# Binding the Helix and Flanking Loops of YtxJ

How can a small protein cover an exposed hydrophobic patch while accommodating the charged and polar groups around it? YtxJ, a bacillithiol system redox-active protein from Croceimicrobium, posed this problem. One of its helices presented Val34, Ile35 and Met38 next to Arg42 and Arg45, while nearby loops carried Arg32, Glu80, His98 and Asn99.

Target sequence: MNIRTLTDPAQFEEIDQVSEQEFAIIFKHSTRCVISAMAWNRLQRDWDEHLSDLPVYFLDLIKYRTTSDAVSRHYGVDHESPQLILLKEGRVQYQTSHNGINVKDIKELVNG

Starting binder, a 90-residue miniprotein: QDLDLDDLLELLIDMFYFARDFLKENGGSLDEDDIPVDDINLDDESALLEQFFESIVRFVGRQLDDATARRFEREMREFIEDFKARKRRQ

Folding the sequences together gives this model.
Amino acid sequence: MNIRTLTDPAQFEEIDQVSEQEFAIIFKHSTRCVISAMAWNRLQRDWDEHLSDLPVYFLDLIKYRTTSDAVSRHYGVDHESPQLILLKEGRVQYQTSHNGINVKDIKELVNG
Amino acid sequence: QDLDLDDLLELLIDMFYFARDFLKENGGSLDEDDIPVDDINLDDESALLEQFFESIVRFVGRQLDDATARRFEREMREFIEDFKARKRRQ
């Protein structure tokens, strides 16, 4: 898995540029929430080699609350935790939360 | 007896929504950050469930009178047992 950190809204320009050629993911995580921890663990466990280069921007929403709020404003999505946002060309193609976070759905969208 | 990680994740998510809906009907509210679990260890599934249950019952009960809080705990225990029974039957 190609994991990067998202800590600062200034990074949205980089994320949008990265998503122009392929896809990019923002994963919002609460470090005190067991549901978030398990969802992140399952995503890593099931990560497929066909997705290996897809950048995943991990956001600790407890530590970087302002950045988490900015994600919602910049990309026009309501906040959830955990939340997965799939981007292409700087636009949200898919977003999901909780038990909807799974590798199978991501693969279908990326390869479809 | 033990749930695999996929079933446990499903159960914890279902417990969260059960609690949120219960609070919504009884004048309270719940956010994911309201149910903290310290020292998360993904290798100990039964401890995670117990810790999550205790945290959720404590947080929900704080917003309710004693009788309603006892009803919530009883219903949550029944919910968990029903979930486990369904998984054993497949």

The binder met this site with two helices and the loop between them. Each candidate was made from, and compared with, the best design so far, called the template. All structures and binding effects described here were computed, and experiments would be needed to confirm them.

## The first helix and the hydrophobic patch

The first candidate carried I13V, shortening a binder side chain that touched target Ile35, His98 and Asn99. The substitution was predicted to be tolerated, with no real gain, and the template was unchanged. Val13 still reached Ile35 and His98, though not Asn99, so a smaller branched residue appeared sufficient.

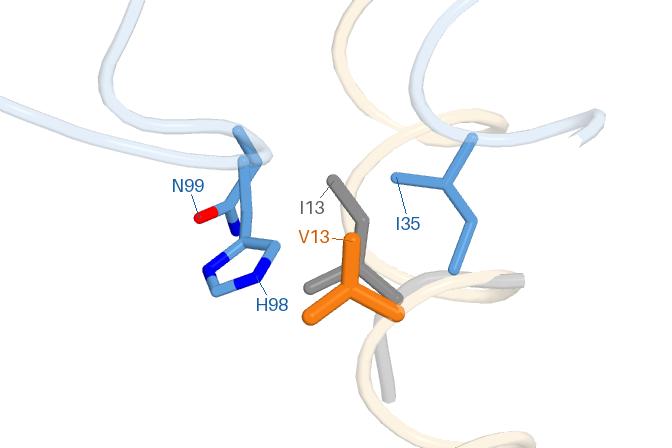
I13V beside target Ile35, His98 and Asn99, with the old side chain gray, the new one orange and target residues blue. Here and below, any dashes link polar atoms that lie close in one sampled model; the text follows the consensus of the predictions, so the two can differ.

L12K placed a lysine where the binder's leucine had rested against target Val34. The calculation strongly disfavored it and yielded no reliable bound arrangement. A charged amine gives up water at considerable cost, which a valine surface probably could not repay.

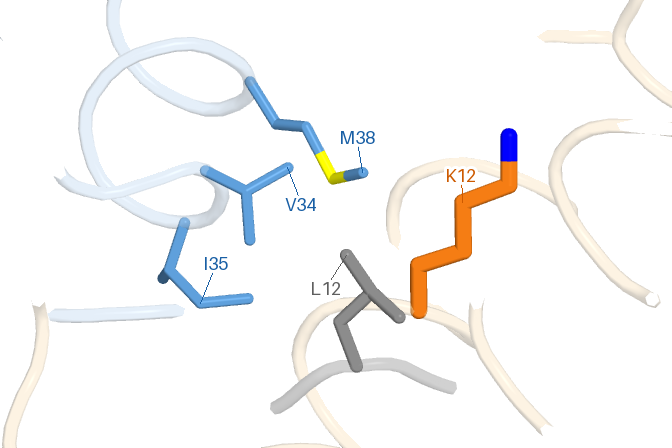
L12K with target Val34, Ile35 and Met38.

One helical turn earlier, L9K replaced a leucine lying against target Ile35, Met38 and Arg42. This candidate was far less likely to bind, by the model, and its position on the target was uncertain. Lysine presumably suited neither the nonpolar residues nor the positive charge of the arginine.

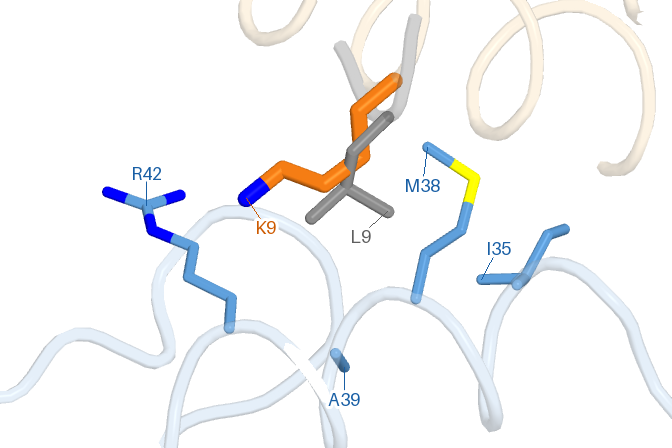
L9K with target Ile35, Met38, Ala39 and Arg42.

L12Q exchanged the leucine facing target Val34 for a neutral amide. It was expected to hurt, although less than lysine had, and again no dependable complex emerged. Together, the two results suggested that polarity itself was unwelcome at binder position 12, with charge adding to the penalty.

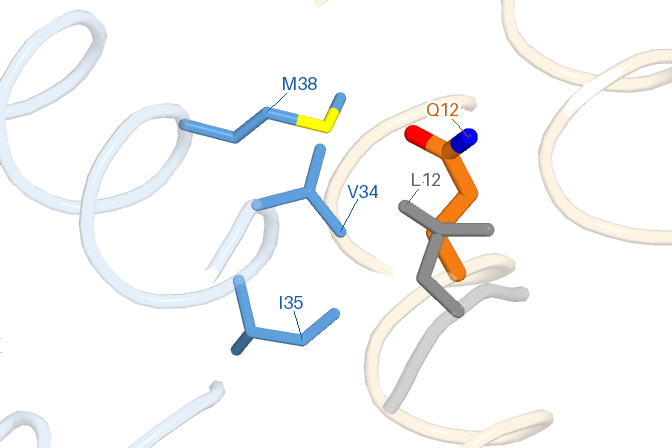
L12Q with target Val34, Ile35 and Met38.

## The connecting loop and its neighbors

In the binder's loop, L42V trimmed a leucine that met target Met38 and Asn41. Predicted binding stayed about level, and the substitution was not adopted. Val42 kept both contacts and also touched target Ala37, apparently preserving enough nonpolar cover.

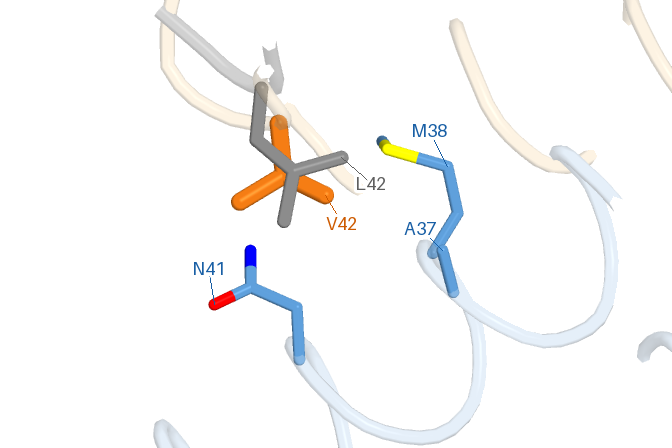
L42V with target Ala37, Met38 and Asn41.

The next candidate combined D33L and L42G. Binder Asp33 had formed a hydrogen bond to target Ser30 and a salt bridge with Arg65, while binder Leu42 lay against Met38 and Asn41. The pair was predicted to be damaging, and the complex could not be modelled with confidence. Leucine could not reproduce the aspartate's polar bonds, and glycine offered no side chain and more flexibility, so either might have been responsible.

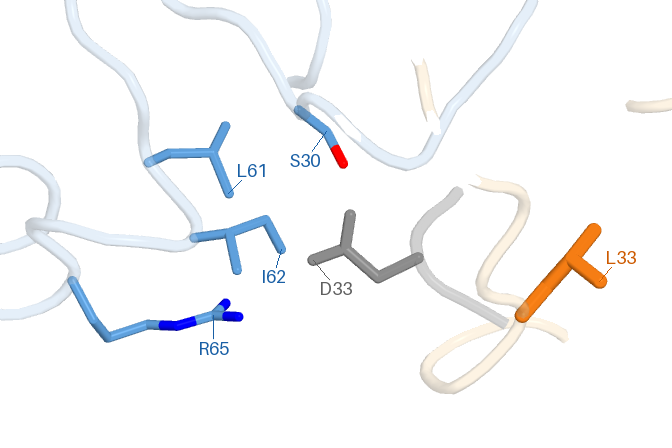
D33L, laid onto the earlier design's pose, with target Ser30, Leu61, Ile62 and Arg65.

L9V, P36K and I40L arrived together. Binder Leu9 had touched target Ile35, Met38 and Arg42, Pro36 had adjoined target Arg32, and Ile40 had covered target Val34 and Ala37. The calculation disfavored the combination and left the binder's placement unresolved. A shorter reach at position 9, a lysine beside an arginine and a reshaped side chain at position 40 were all plausible causes.

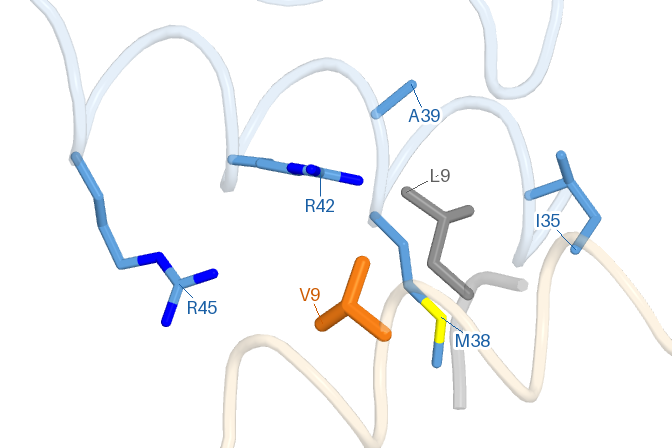
L9V with target Ile35, Met38, Ala39, Arg42 and Arg45.

Another candidate paired I13V, at the binder's contact with target Ile35, His98 and Asn99, with S29T, at a loop serine that had no consistent partner on the target. It was more likely to bind, by the model, and became the template. Val13 retained the isoleucine's contacts, while binder Leu9 newly reached target Asn99 and Leu12 reached Met38. Because I13V alone had been neutral, Thr29 or the pairing may have mattered, but Thr29 made no lasting contact that would explain the gain.

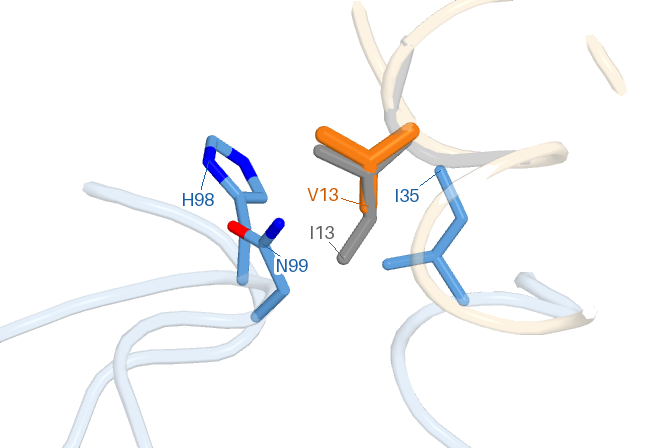
I13V with target Ile35, His98 and Asn99.

## Around target Arg32, Val34 and Ile35

F16Q, P36E and F52H changed the first helix, the loop and the second helix at once. In the template, Phe16 only grazed target Ile35, Pro36 leaned on target Arg32, and Phe52 touched target Val34. The set was predicted to be highly advantageous, and all three substitutions were carried forward.

Binder Glu36 kept the contact with target Arg32 and added a salt bridge, while Gln16 and His52 both settled against target Ile35. Charge pairing offered an attractive explanation, and more polar side chains may have suited the edge of the patch better than phenylalanines. None of the three was tested alone, however, so the credit belonged to the set.

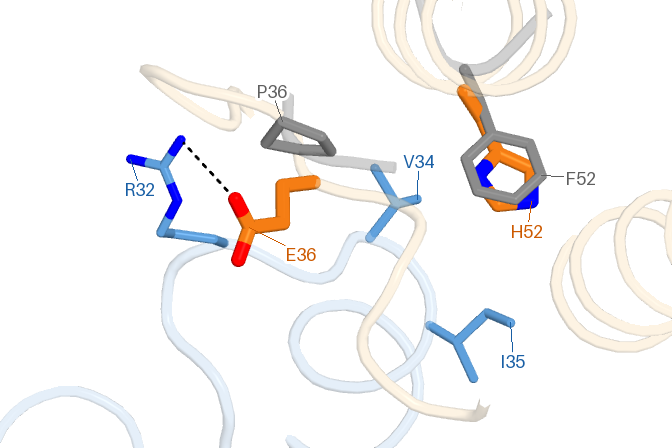
F52H and P36E with target Arg32, Val34 and Ile35.

## The two helices against target Met38 and Arg42

L8Y, V13A and L48R altered binder Leu8, which touched target Met38; Val13, which met Ile35, His98 and Asn99; and Leu48, which covered Val34 and Met38. These substitutions were expected to hurt severely, and no trustworthy bound structure was obtained. Tyrosine may have crowded the interface, alanine may have left a gap, or arginine may have brought charge onto nonpolar surface.

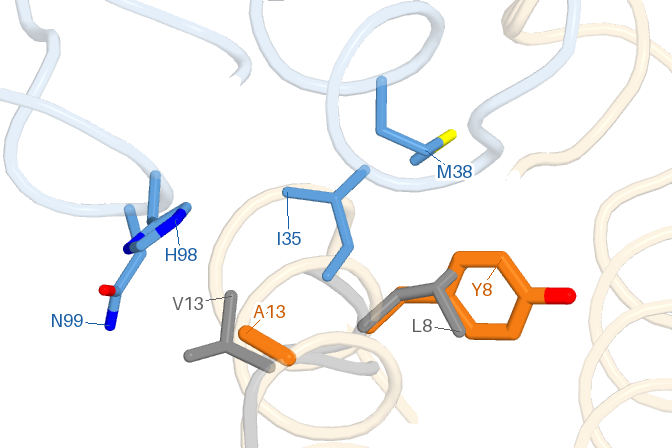
V13A and L8Y, laid onto the earlier design's pose, with target Ile35, Met38, His98 and Asn99.

L48R appeared again alongside D6N and L9F. Besides Leu48 over target Val34 and Met38, this candidate changed binder Asp6, which formed a salt bridge with target Arg42 but sat near the like charge of Asp46, and Leu9, which touched Ile35, Ala39, Arg42 and Asn99. The calculation strongly disfavored it.

Asn6 made a hydrogen bond in place of the salt bridge, and Arg48 lay on the same nonpolar residues as the leucine. Phe9 spread onto target Met38 and His98, but binder Val13 and Tyr17 lost their interactions with His98. The ring may have displaced its neighbors, although the lost charge pair and the arginine were also suspects.

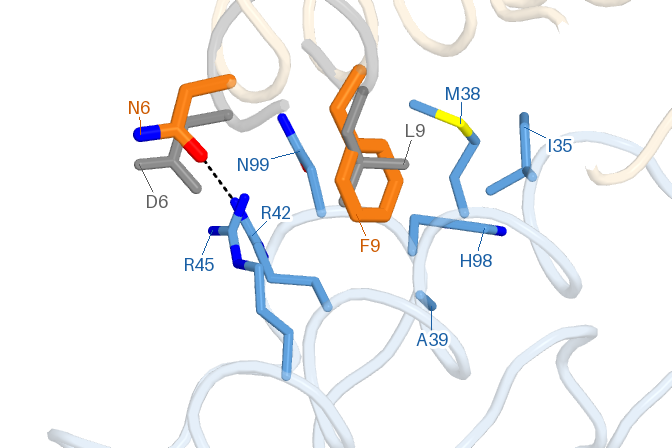
L9F and D6N with target Ile35, Met38, Ala39, Arg42, Arg45, His98 and Asn99.

Near the start of the binder's first helix, L5A removed most of a side chain that touched target Met38, Arg42 and Arg45. The model registered essentially no change, so the template kept its leucine. Ala5 merely brushed Met38 and Arg45, while binder Leu9 regained contact with Met38, perhaps offsetting the loss.

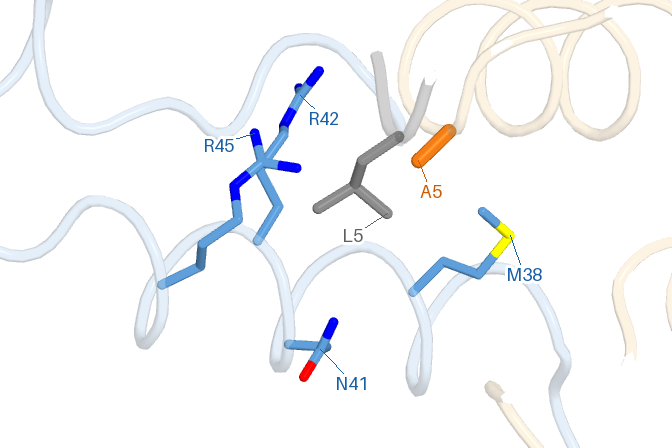
L5A with target Met38, Asn41, Arg42 and Arg45.

## The loop beside target Glu80

E32A removed a binder carboxylate that formed hydrogen bonds with target His98 and the backbone of Ser81, while lying against the similarly charged Glu80. The substitution was predicted to be advantageous and entered the template. Ala32 only skimmed target His79, Glu80 and Ser81, and binder Tyr17 gained close contact with His98. Relief from repulsion between the acids probably outweighed the lost hydrogen bonds.

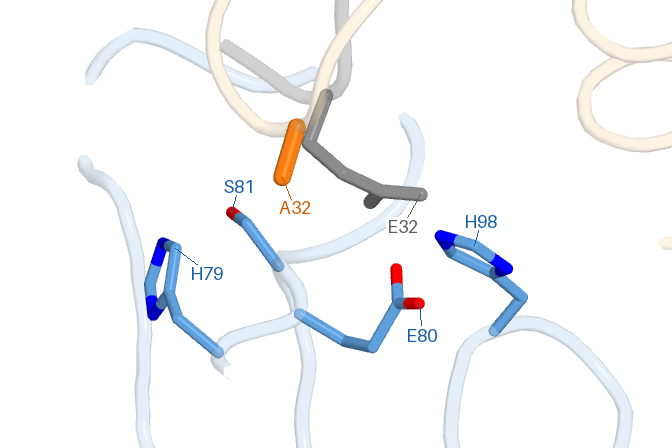
E32A with target His79, Glu80, Ser81 and His98.

## The helical face opposite target Val34 to Arg45

L5A, L9F and H52F were then combined. In this template, Leu5 touched target Met38, Arg42 and Arg45, Leu9 met Ala39, Arg42 and Asn99, and His52 rested on Ile35. The candidate was less likely to bind, by the model.

Ala5 retained only a glancing contact with target Met38, whereas Phe9 added Ile35, Met38 and His98, and Phe52 added Val34. Broader nonpolar contact was therefore no guarantee of better predicted binding. Since L5A had been tolerated earlier, suspicion fell on the phenylalanines, though neither was isolated.

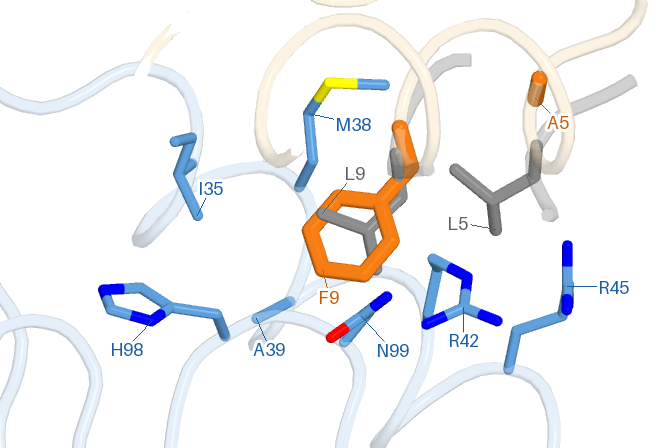
L9F and L5A with target Ile35, Met38, Ala39, Arg42, Arg45, His98 and Asn99.

L5A was next made alone in the template containing Ala32, again shortening the leucine against target Met38, Arg42 and Arg45. Here the calculation favored it, and it was retained. Ala5 made only faint contact with Met38 and Arg45, binder Leu9 engaged target Ile35, and binder Asp6 no longer sat close to target Asp46. The helix may have seated better, but Asp6 had also cleared Asp46 in the earlier, neutral test, so the contacts did not fully explain the difference.

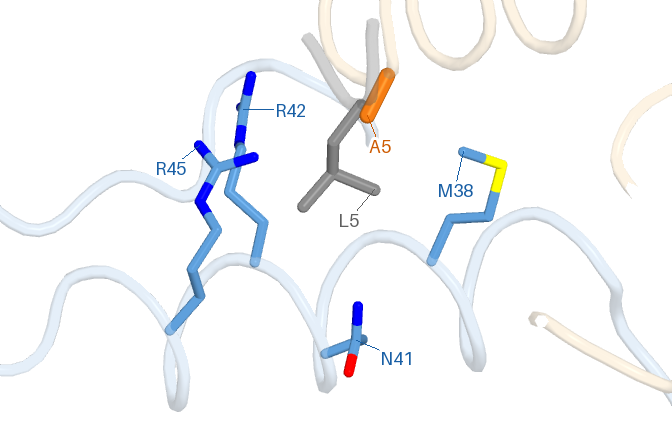
L5A with target Met38, Asn41, Arg42 and Arg45.

In the binder's second helix, L48M replaced the branched leucine over target Val34 and Met38 with an unbranched side chain. It was expected to hurt, and Leu48 stayed. Met48 touched the same residues, and binder Glu36 even gained a salt bridge with target Arg65, so the contacts gave no clear reason. Methionine's greater flexibility may have been costly.

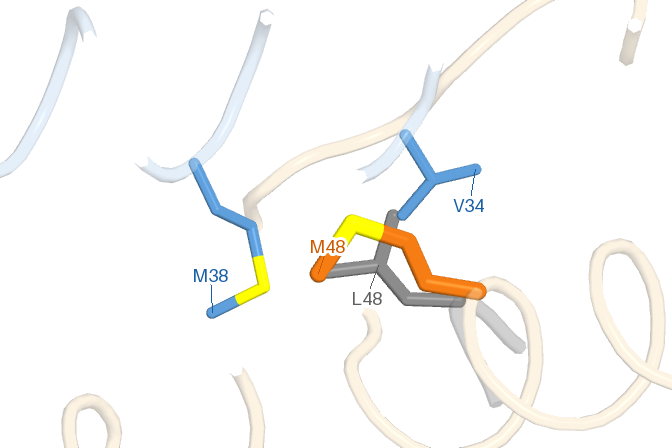
L48M with target Val34 and Met38.

## What the site asked of a binder

The best design carried L5A, I13V, F16Q, S29T, E32A, P36E and F52H. Its interface was modelled with confidence, and it was predicted to be far more likely to bind than the starting design.

Final sequence: QDLDADDLLELLVDMQYFARDFLKENGGTLDADDIEVDDINLDDESALLEQHFESIVRFVGRQLDDATARRFEREMREFIEDFKARKRRQ

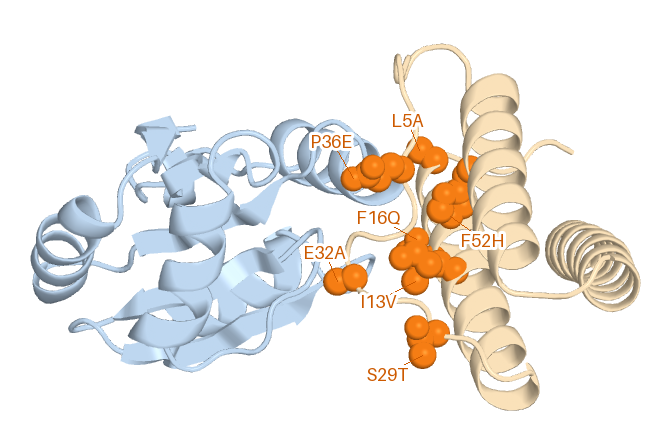
The final complex, with the target pale blue, the binder pale orange and side chains that differ from the start shown as orange spheres.

The predictions favored an aliphatic center, with binder Leu8, Leu9, Leu12 and Leu48 covering target Val34, Ile35 and Met38. Valine sufficed at position 13, and loop residues Val37, Ile40 and Leu42 extended the cover. Gln16 and His52, favored as part of a set, bordered target Ile35.

At the rim, the preferred design matched acids to arginines. Binder Asp6 paired with target Arg42 and Arg45, while Glu36 and Asp38 adjoined target Arg32, with Asp38 supplying the salt bridge in the final model. Hydrogen bonds linked binder Val37 to the backbone of target Arg32, Tyr17 to His98, and Asp33 to His79. Alanine was favored at binder position 32 and, once that was in place, at position 5.

The calculations argued against lysine at binder positions 9 and 12, glutamine at 12, methionine at 48 and an acid beside target Glu80. Phenylalanine at 9 and arginine at 48 also warranted caution, although they were disfavored only in combination with other substitutions.